The target is an archaeal ParB/Sulfiredoxin domain-containing protein.

Target sequence: MWGDESVSLVPVEWLKAHEEVRVRGRDKLLEMTKKWGGFTKPLIVDKKTGSLLDGHHRHSVACLLNLNSVPAICVDYFSDESIIVETWPNSELEEISKKDVVDMSMSGELYPPKTSRHIFSYDIPPIFISLDALR

Starting nanobody, numbered sequentially: QVQLVESGGGLVQAGGSLRLSCAASGRTGSISLMGWFRQAPGKEREFVAVVPVIINRTDYAHSVKGRFTISRDNAKNTVYLQMNSLKPEDTAVYYCAVDLLIGRDEYKDYWGQGTQVTVSS

The two are predicted to dock like this:
Amino acid sequence: MWGDESVSLVPVEWLKAHEEVRVRGRDKLLEMTKKWGGFTKPLIVDKKTGSLLDGHHRHSVACLLNLNSVPAICVDYFSDESIIVETWPNSELEEISKKDVVDMSMSGELYPPKTSRHIFSYDIPPIFISLDALR
Amino acid sequence: QVQLVESGGGLVQAGGSLRLSCAASGRTGSISLMGWFRQAPGKEREFVAVVPVIINRTDYAHSVKGRFTISRDNAKNTVYLQMNSLKPEDTAVYYCAVDLLIGRDEYKDYWGQGTQVTVSS
């Protein structure tokens, strides 16, 4: 079970996105993040590569705010068989593998929004990490 | 939708204590985080204290650590802020807020109307 002890601060510069964000959704999240003055959910990232598995909008908000770090759960993506990646319904891709996700994250290119979705065996814990702690 | 009602504010002398309450009602089953924020006249709203509903870890602004205590009653969907050793700089409108767990990239928050706390010297 993931708890707050599973969360660490990682450098924003280390993170590698594989999917575009939706601007309207990102802007709404930016507004909420400023209102709370912090992040209320951790990102999920592959510990070996920095590839984002969950939290592309939170990552984009961190970039817009020029933060140095974000709260993240770092997983061993390829070794953890309980982590499943699949395509969203109506995605242009028929199938997607963990290798495809990491390759895209390293390529400098991005999938369209809502291409991949990850299924984790544990719920993402609610947290609060202030923006001051992330600067 | 969720409604939040704060109570317990008022006028108190420096060094005194107040206890704020915030009751959540409506569709409360998805609340994942509850917190207190404050806004003094002419200042931006600032974080005071938060408590996750599922995880027993609280967090506080540096300015209130050791003086304020947040607690919750999950059965009543109520969060409390015990404020001790109050200082004039604690004077503000105190807001209760909740965050809902509705999806990993979906966020919905609700805010109360606020309760005034005035600390006289």

All structures and outcomes here come from computation, not from an assay.

## Mutant 1: position 106

Aspartate in place of the binder's Glu106 appears inconsequential for predicted binding. Either CDR3 residue hydrogen-bonds to target Lys41 through its backbone, which may explain why shortening the side chain matters little. The starting design remains the template, the best design so far.

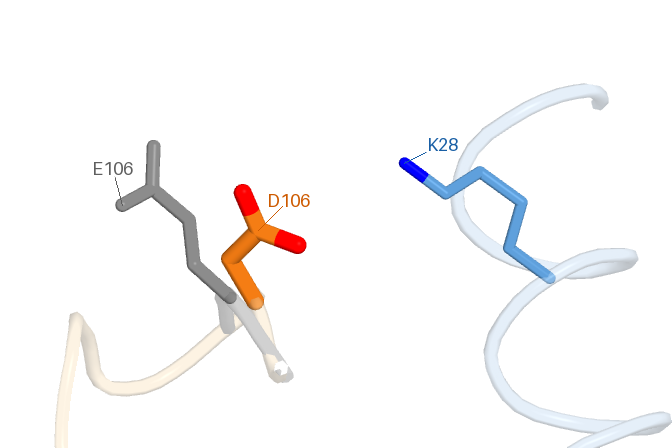
Aspartate (orange) in place of Glu106 (gray), with target Lys28 (blue). Here and below, any dashes link polar atoms that lie close in one sampled model; some don't hold up in repeat predictions, and the text doesn't count them.

## Mutant 2: positions 33 and 56

With alanine in place of Leu33 and glycine in place of Asn56, predicted affinity trails the template's. In CDR1, leucine rests against target Trp36 and Thr40, whereas alanine meets Phe128 instead. Position 56 makes little contact either way, so lost leucine packing is a plausible but unisolated cause.

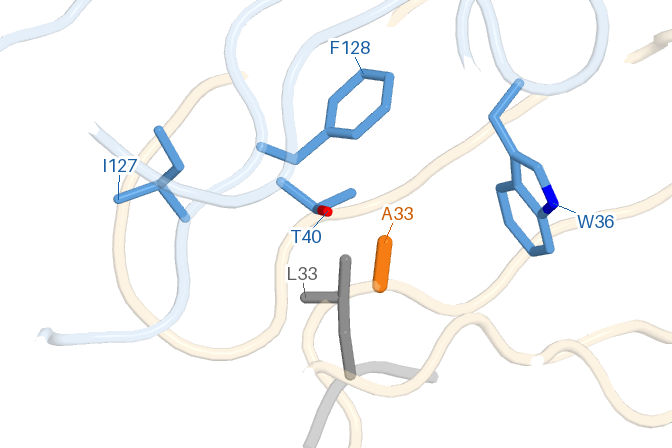
Alanine in place of Leu33, with target Trp36, Thr40 and Phe128.

## Mutant 3: position 32

Threonine in place of Ser32 is expected to make the binder inferior to the template. Both residues touch target Pro126, but binder Gly103 and Glu106 lose their backbone hydrogen bonds to target Lys41. The added methyl group may disturb CDR3 indirectly.

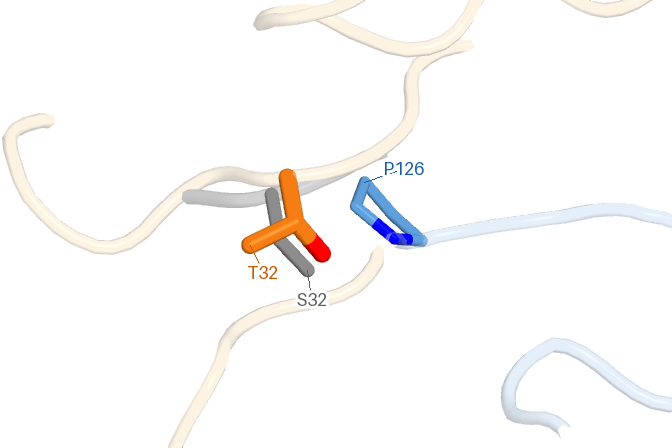
Threonine in place of Ser32, with target Pro126.

## Mutant 4: position 99

Proline in place of Asp99 is predicted to weaken binding. This CDR3 position keeps touching target Trp36 but loses its Met32 contact and its hydrogen bond to Thr40. Binder Gly103 and Arg104 also lose polar contacts, suggesting that proline's rigid backbone distorts the loop.

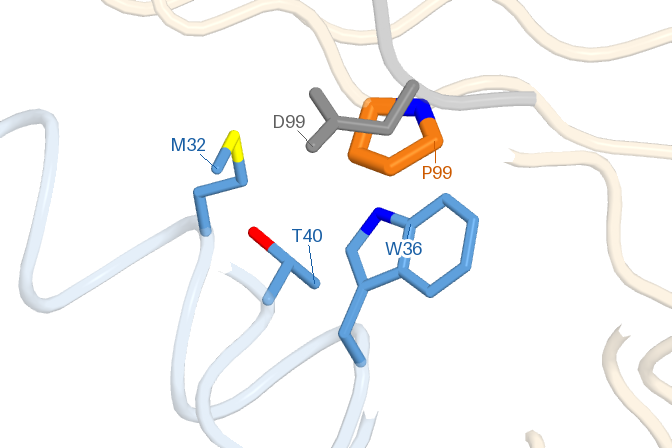
Proline in place of Asp99, with target Met32, Trp36 and Thr40.

## Mutant 5: position 104

With glutamine in place of Arg104, modelled binding is essentially unaffected. Arginine forms a salt bridge with target Asp54 and lies against Phe120 and Ile124; glutamine touches only Trp88. A new salt bridge from binder Asp99 to target Lys41 may compensate, though the contacts hardly explain such tolerance. The template stays.

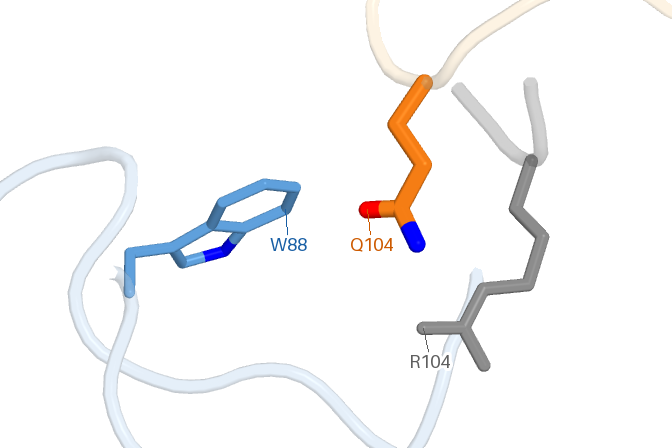
Glutamine in place of Arg104, with target Trp88 and the old binder overlaid on the new pose.

## Mutant 6: positions 52 and 57

Glycine in place of Pro52, with histidine in place of Arg57, appears detrimental to predicted binding. Both edits lie in CDR2. Glycine gives up target Pro126, while the largely uncharged histidine touches target Asp4 without arginine's salt bridge. Either loss could be responsible.

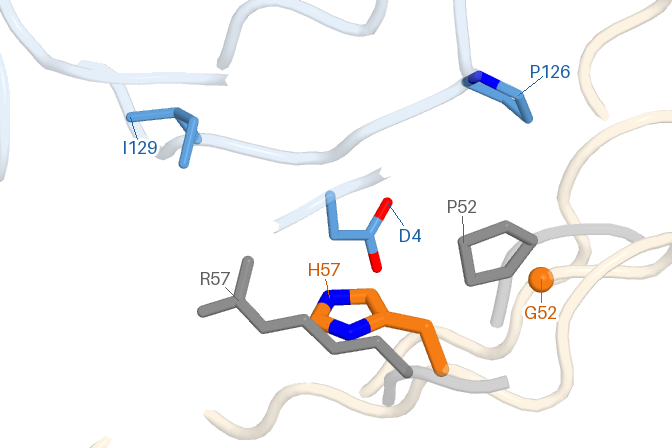
Glycine and histidine in place of Pro52 and Arg57, with target Asp4 and Pro126.

## Mutant 7: positions 57 and 104

The computed affinity conferred by lysine in place of Arg57 and valine in place of Arg104 falls below the template's. Lysine preserves the salt bridge to target Asp4, but not the packing. Valine trades contacts around target Asp54 and Phe120 for a backbone hydrogen bond to Lys41. Since glutamine is tolerated at 104, losing that arginine need not be the cause.

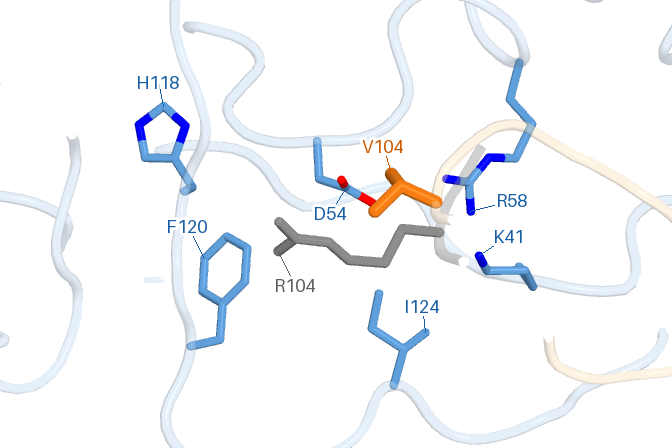
Valine in place of Arg104, with target Lys41, Asp54 and Phe120.

## Mutant 8: positions 52 and 55

Valine in place of Pro52 and serine in place of Ile55 are expected to make the binder superior to the template. Valine keeps target Pro126 and adds Ile127. Serine exchanges packing against target Gly3, Asp4 and Pro125 for a hydrogen bond to Asp4. A hydroxyl plausibly suits that carboxylate, as valine suits its nonpolar neighbors, but their contributions cannot be separated. Both edits enter the template.

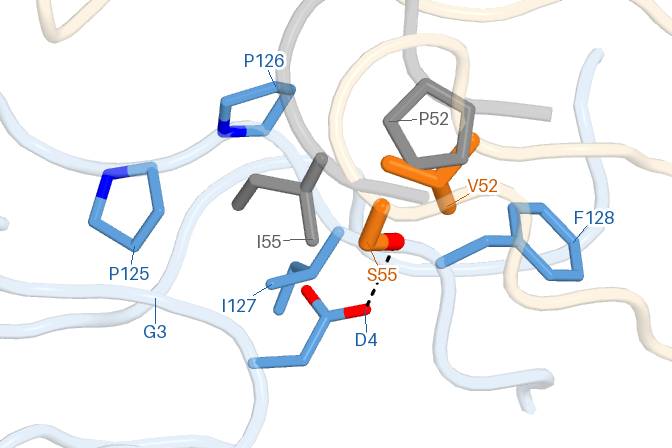
Valine and serine in place of Pro52 and Ile55, with target Asp4, Pro126 and Ile127.

## Mutant 9: position 103

Aspartate in place of Gly103 is predicted to weaken binding. The backbone hydrogen bond to target Lys41 survives, so the contacts offer no explanation. Perhaps CDR3 needs glycine's conformational freedom here.

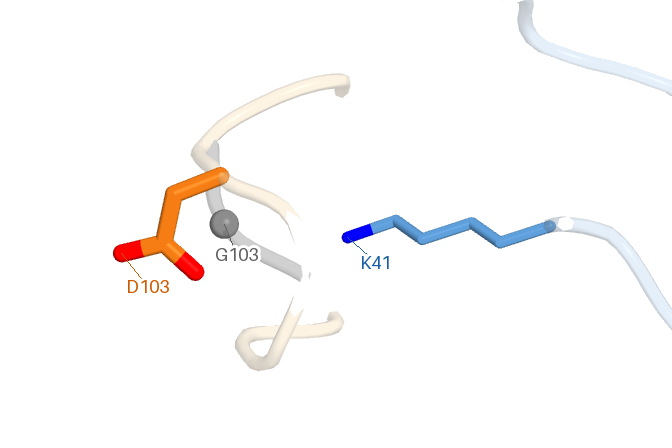
Aspartate in place of Gly103, with target Lys41.

## Mutant 10: positions 103 and 104

With leucine in place of Gly103 and threonine in place of Arg104, modelled binding is worse. Leucine finds no lasting partner. Threonine takes over the backbone hydrogen bond to target Lys41 but lacks arginine's contacts. Losing glycine may again contribute.

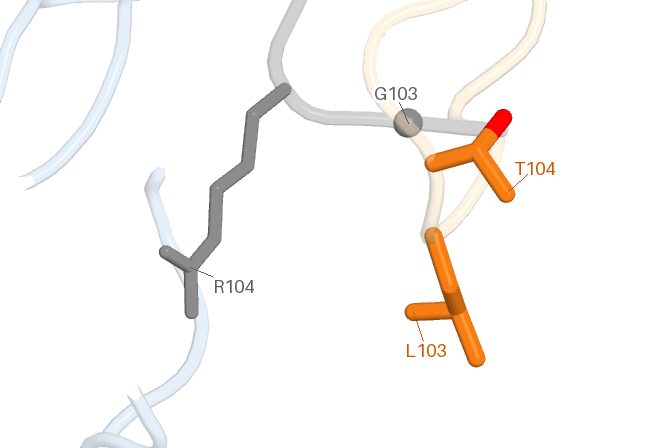
Leucine and threonine in place of Gly103 and Arg104, with the old binder overlaid on the new pose.

## Mutant 11: positions 57 and 104

Proline in place of Arg57, with tyrosine in place of Arg104, appears highly detrimental to predicted binding. The salt bridges to target Asp4 and Asp54 vanish, and the binder shifts, with tyrosine reaching target Glu19, His57, Trp88 and Lys114. Binder Val52 and Ser55 also lose contacts, so proline may be disrupting CDR2.

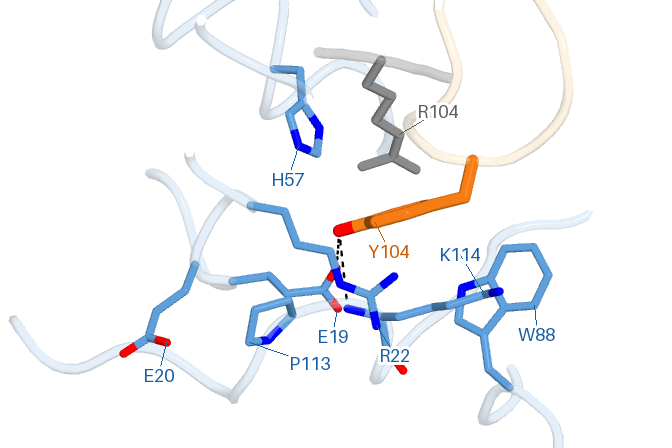
Tyrosine in place of Arg104, with target Glu19, His57, Trp88 and Lys114 and the old binder overlaid on the new pose.

## Mutant 12: position 50

The predicted affinity conferred by isoleucine in place of Val50 roughly equals the template's. The larger CDR2 side chain keeps target Phe128 and reaches Trp36. Meanwhile, binder Arg45 approaches target Lys35, and their repulsion may offset any gain. The template keeps valine.

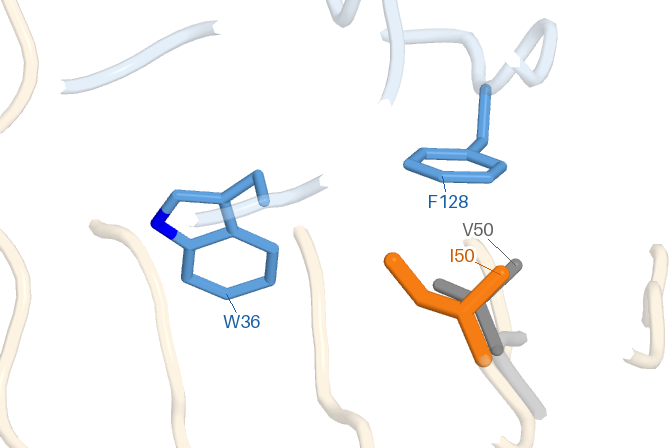
Isoleucine in place of Val50, with target Trp36 and Phe128.

## Mutant 13: positions 100 and 107

Phenylalanine in place of both Leu100 and Tyr107 is expected to give a binder superior to the template. Neither residue at 100 touches the target consistently. At 107, the ring retains target Leu29 and Met32 and adds Trp36 and Thr40. Shedding the hydroxyl may suit this largely nonpolar patch, although Phe100 could help by shaping CDR3. Both edits carry forward.

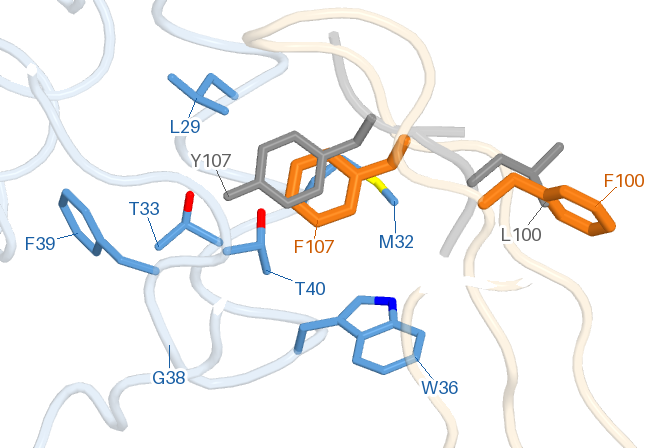
Phenylalanine in place of Leu100 and Tyr107, with target Leu29, Met32, Trp36 and Thr40.

## Mutant 14: positions 33 and 99

Glycine in place of Leu33, with serine in place of Asp99, is predicted to weaken binding greatly. Glycine only grazes target Trp36, where leucine covers it and Thr40. Serine touches Trp36 but lacks the hydrogen bond that aspartate makes to it in this template. Together, the smaller residues probably leave the ring poorly enclosed.

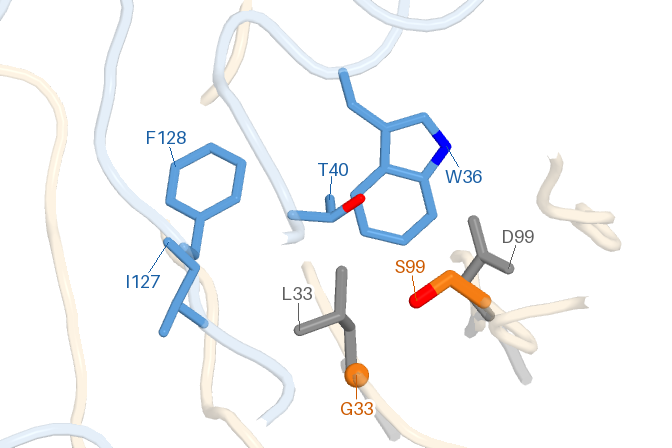
Glycine and serine in place of Leu33 and Asp99, with target Trp36 and Thr40.

## Mutant 15: position 103

With phenylalanine in place of Gly103, modelled binding is far worse. The backbone hydrogen bond to target Lys41 gives way to a glancing contact, and binder Phe47 and Asp59 lose contacts with target Ser130. A bulky ring probably fits this loop's geometry poorly.

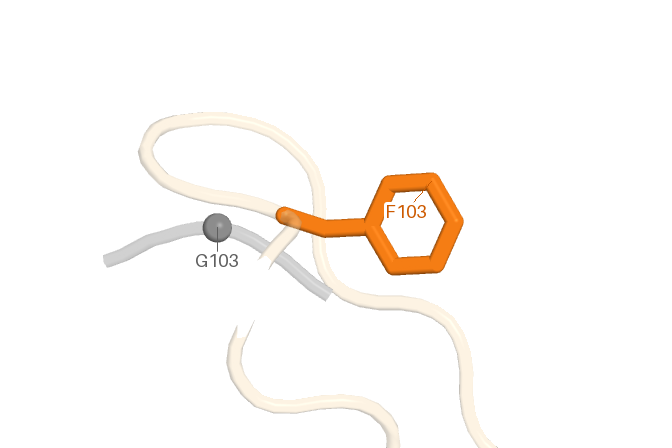
Phenylalanine in place of Gly103.

## Mutant 16: position 99

Leucine in place of Asp99 appears beneficial to predicted binding. It gives up the hydrogen bond to target Trp36 but nestles against Met32, Trp36 and Thr40, while binder Phe107 releases the latter two. Leucine plausibly fills this patch without aspartate's charge, proline's rigidity or serine's short reach. The edit is kept.

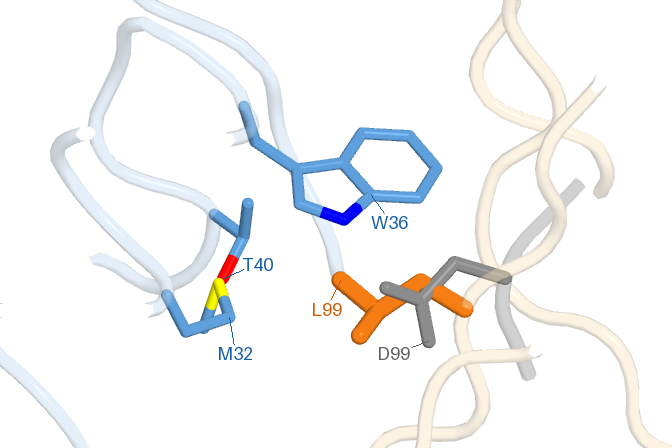
Leucine in place of Asp99, with target Met32, Trp36 and Thr40.

## What the target wants

The best design carries Val52, Ser55, Leu99, Phe100 and Phe107, and is predicted to bind far better than the starting nanobody.

Final sequence: QVQLVESGGGLVQAGGSLRLSCAASGRTGSISLMGWFRQAPGKEREFVAVVVVISNRTDYAHSVKGRFTISRDNAKNTVYLQMNSLKPEDTAVYYCAVLFLIGRDEFKDYWGQGTQVTVSS

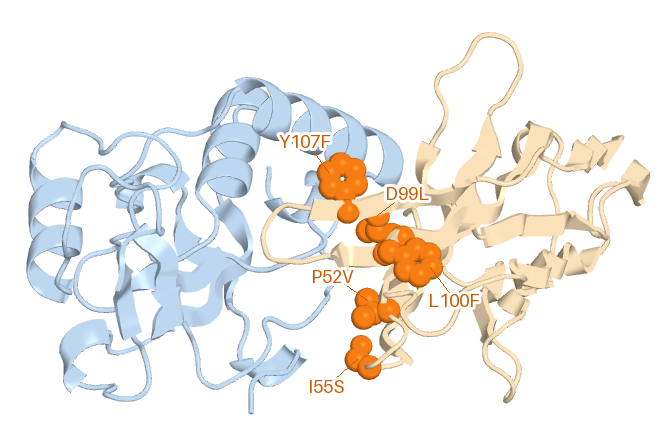
The final complex, with the target pale blue, the binder pale orange and the changed side chains as orange spheres.

The predictions favor hydrophobic cover over two target patches. The helical face bearing Leu29, Met32 and Trp36 takes binder Leu33, Leu99 and Phe107, supported by framework Phe37 and Trp111. The target loop from Pro126 to Phe128 takes binder Phe47 and aliphatic side chains at 50 and 52.

Polar partners complete the modelled interface. Binder Ser55 and Arg57 offer target Asp4 a hydroxyl and a positive charge, while binder Asp105 and Asp109 pair with target Arg58 and Lys35. Binder Arg104 pairs with target Asp54, although glutamine serves about as well in the starting design.

The predictions favor keeping the binder's Gly103 and avoiding threonine at 32 or proline at 99. Shrinking Leu33 or replacing Arg57 also looks unfavorable, though that evidence comes only from paired edits.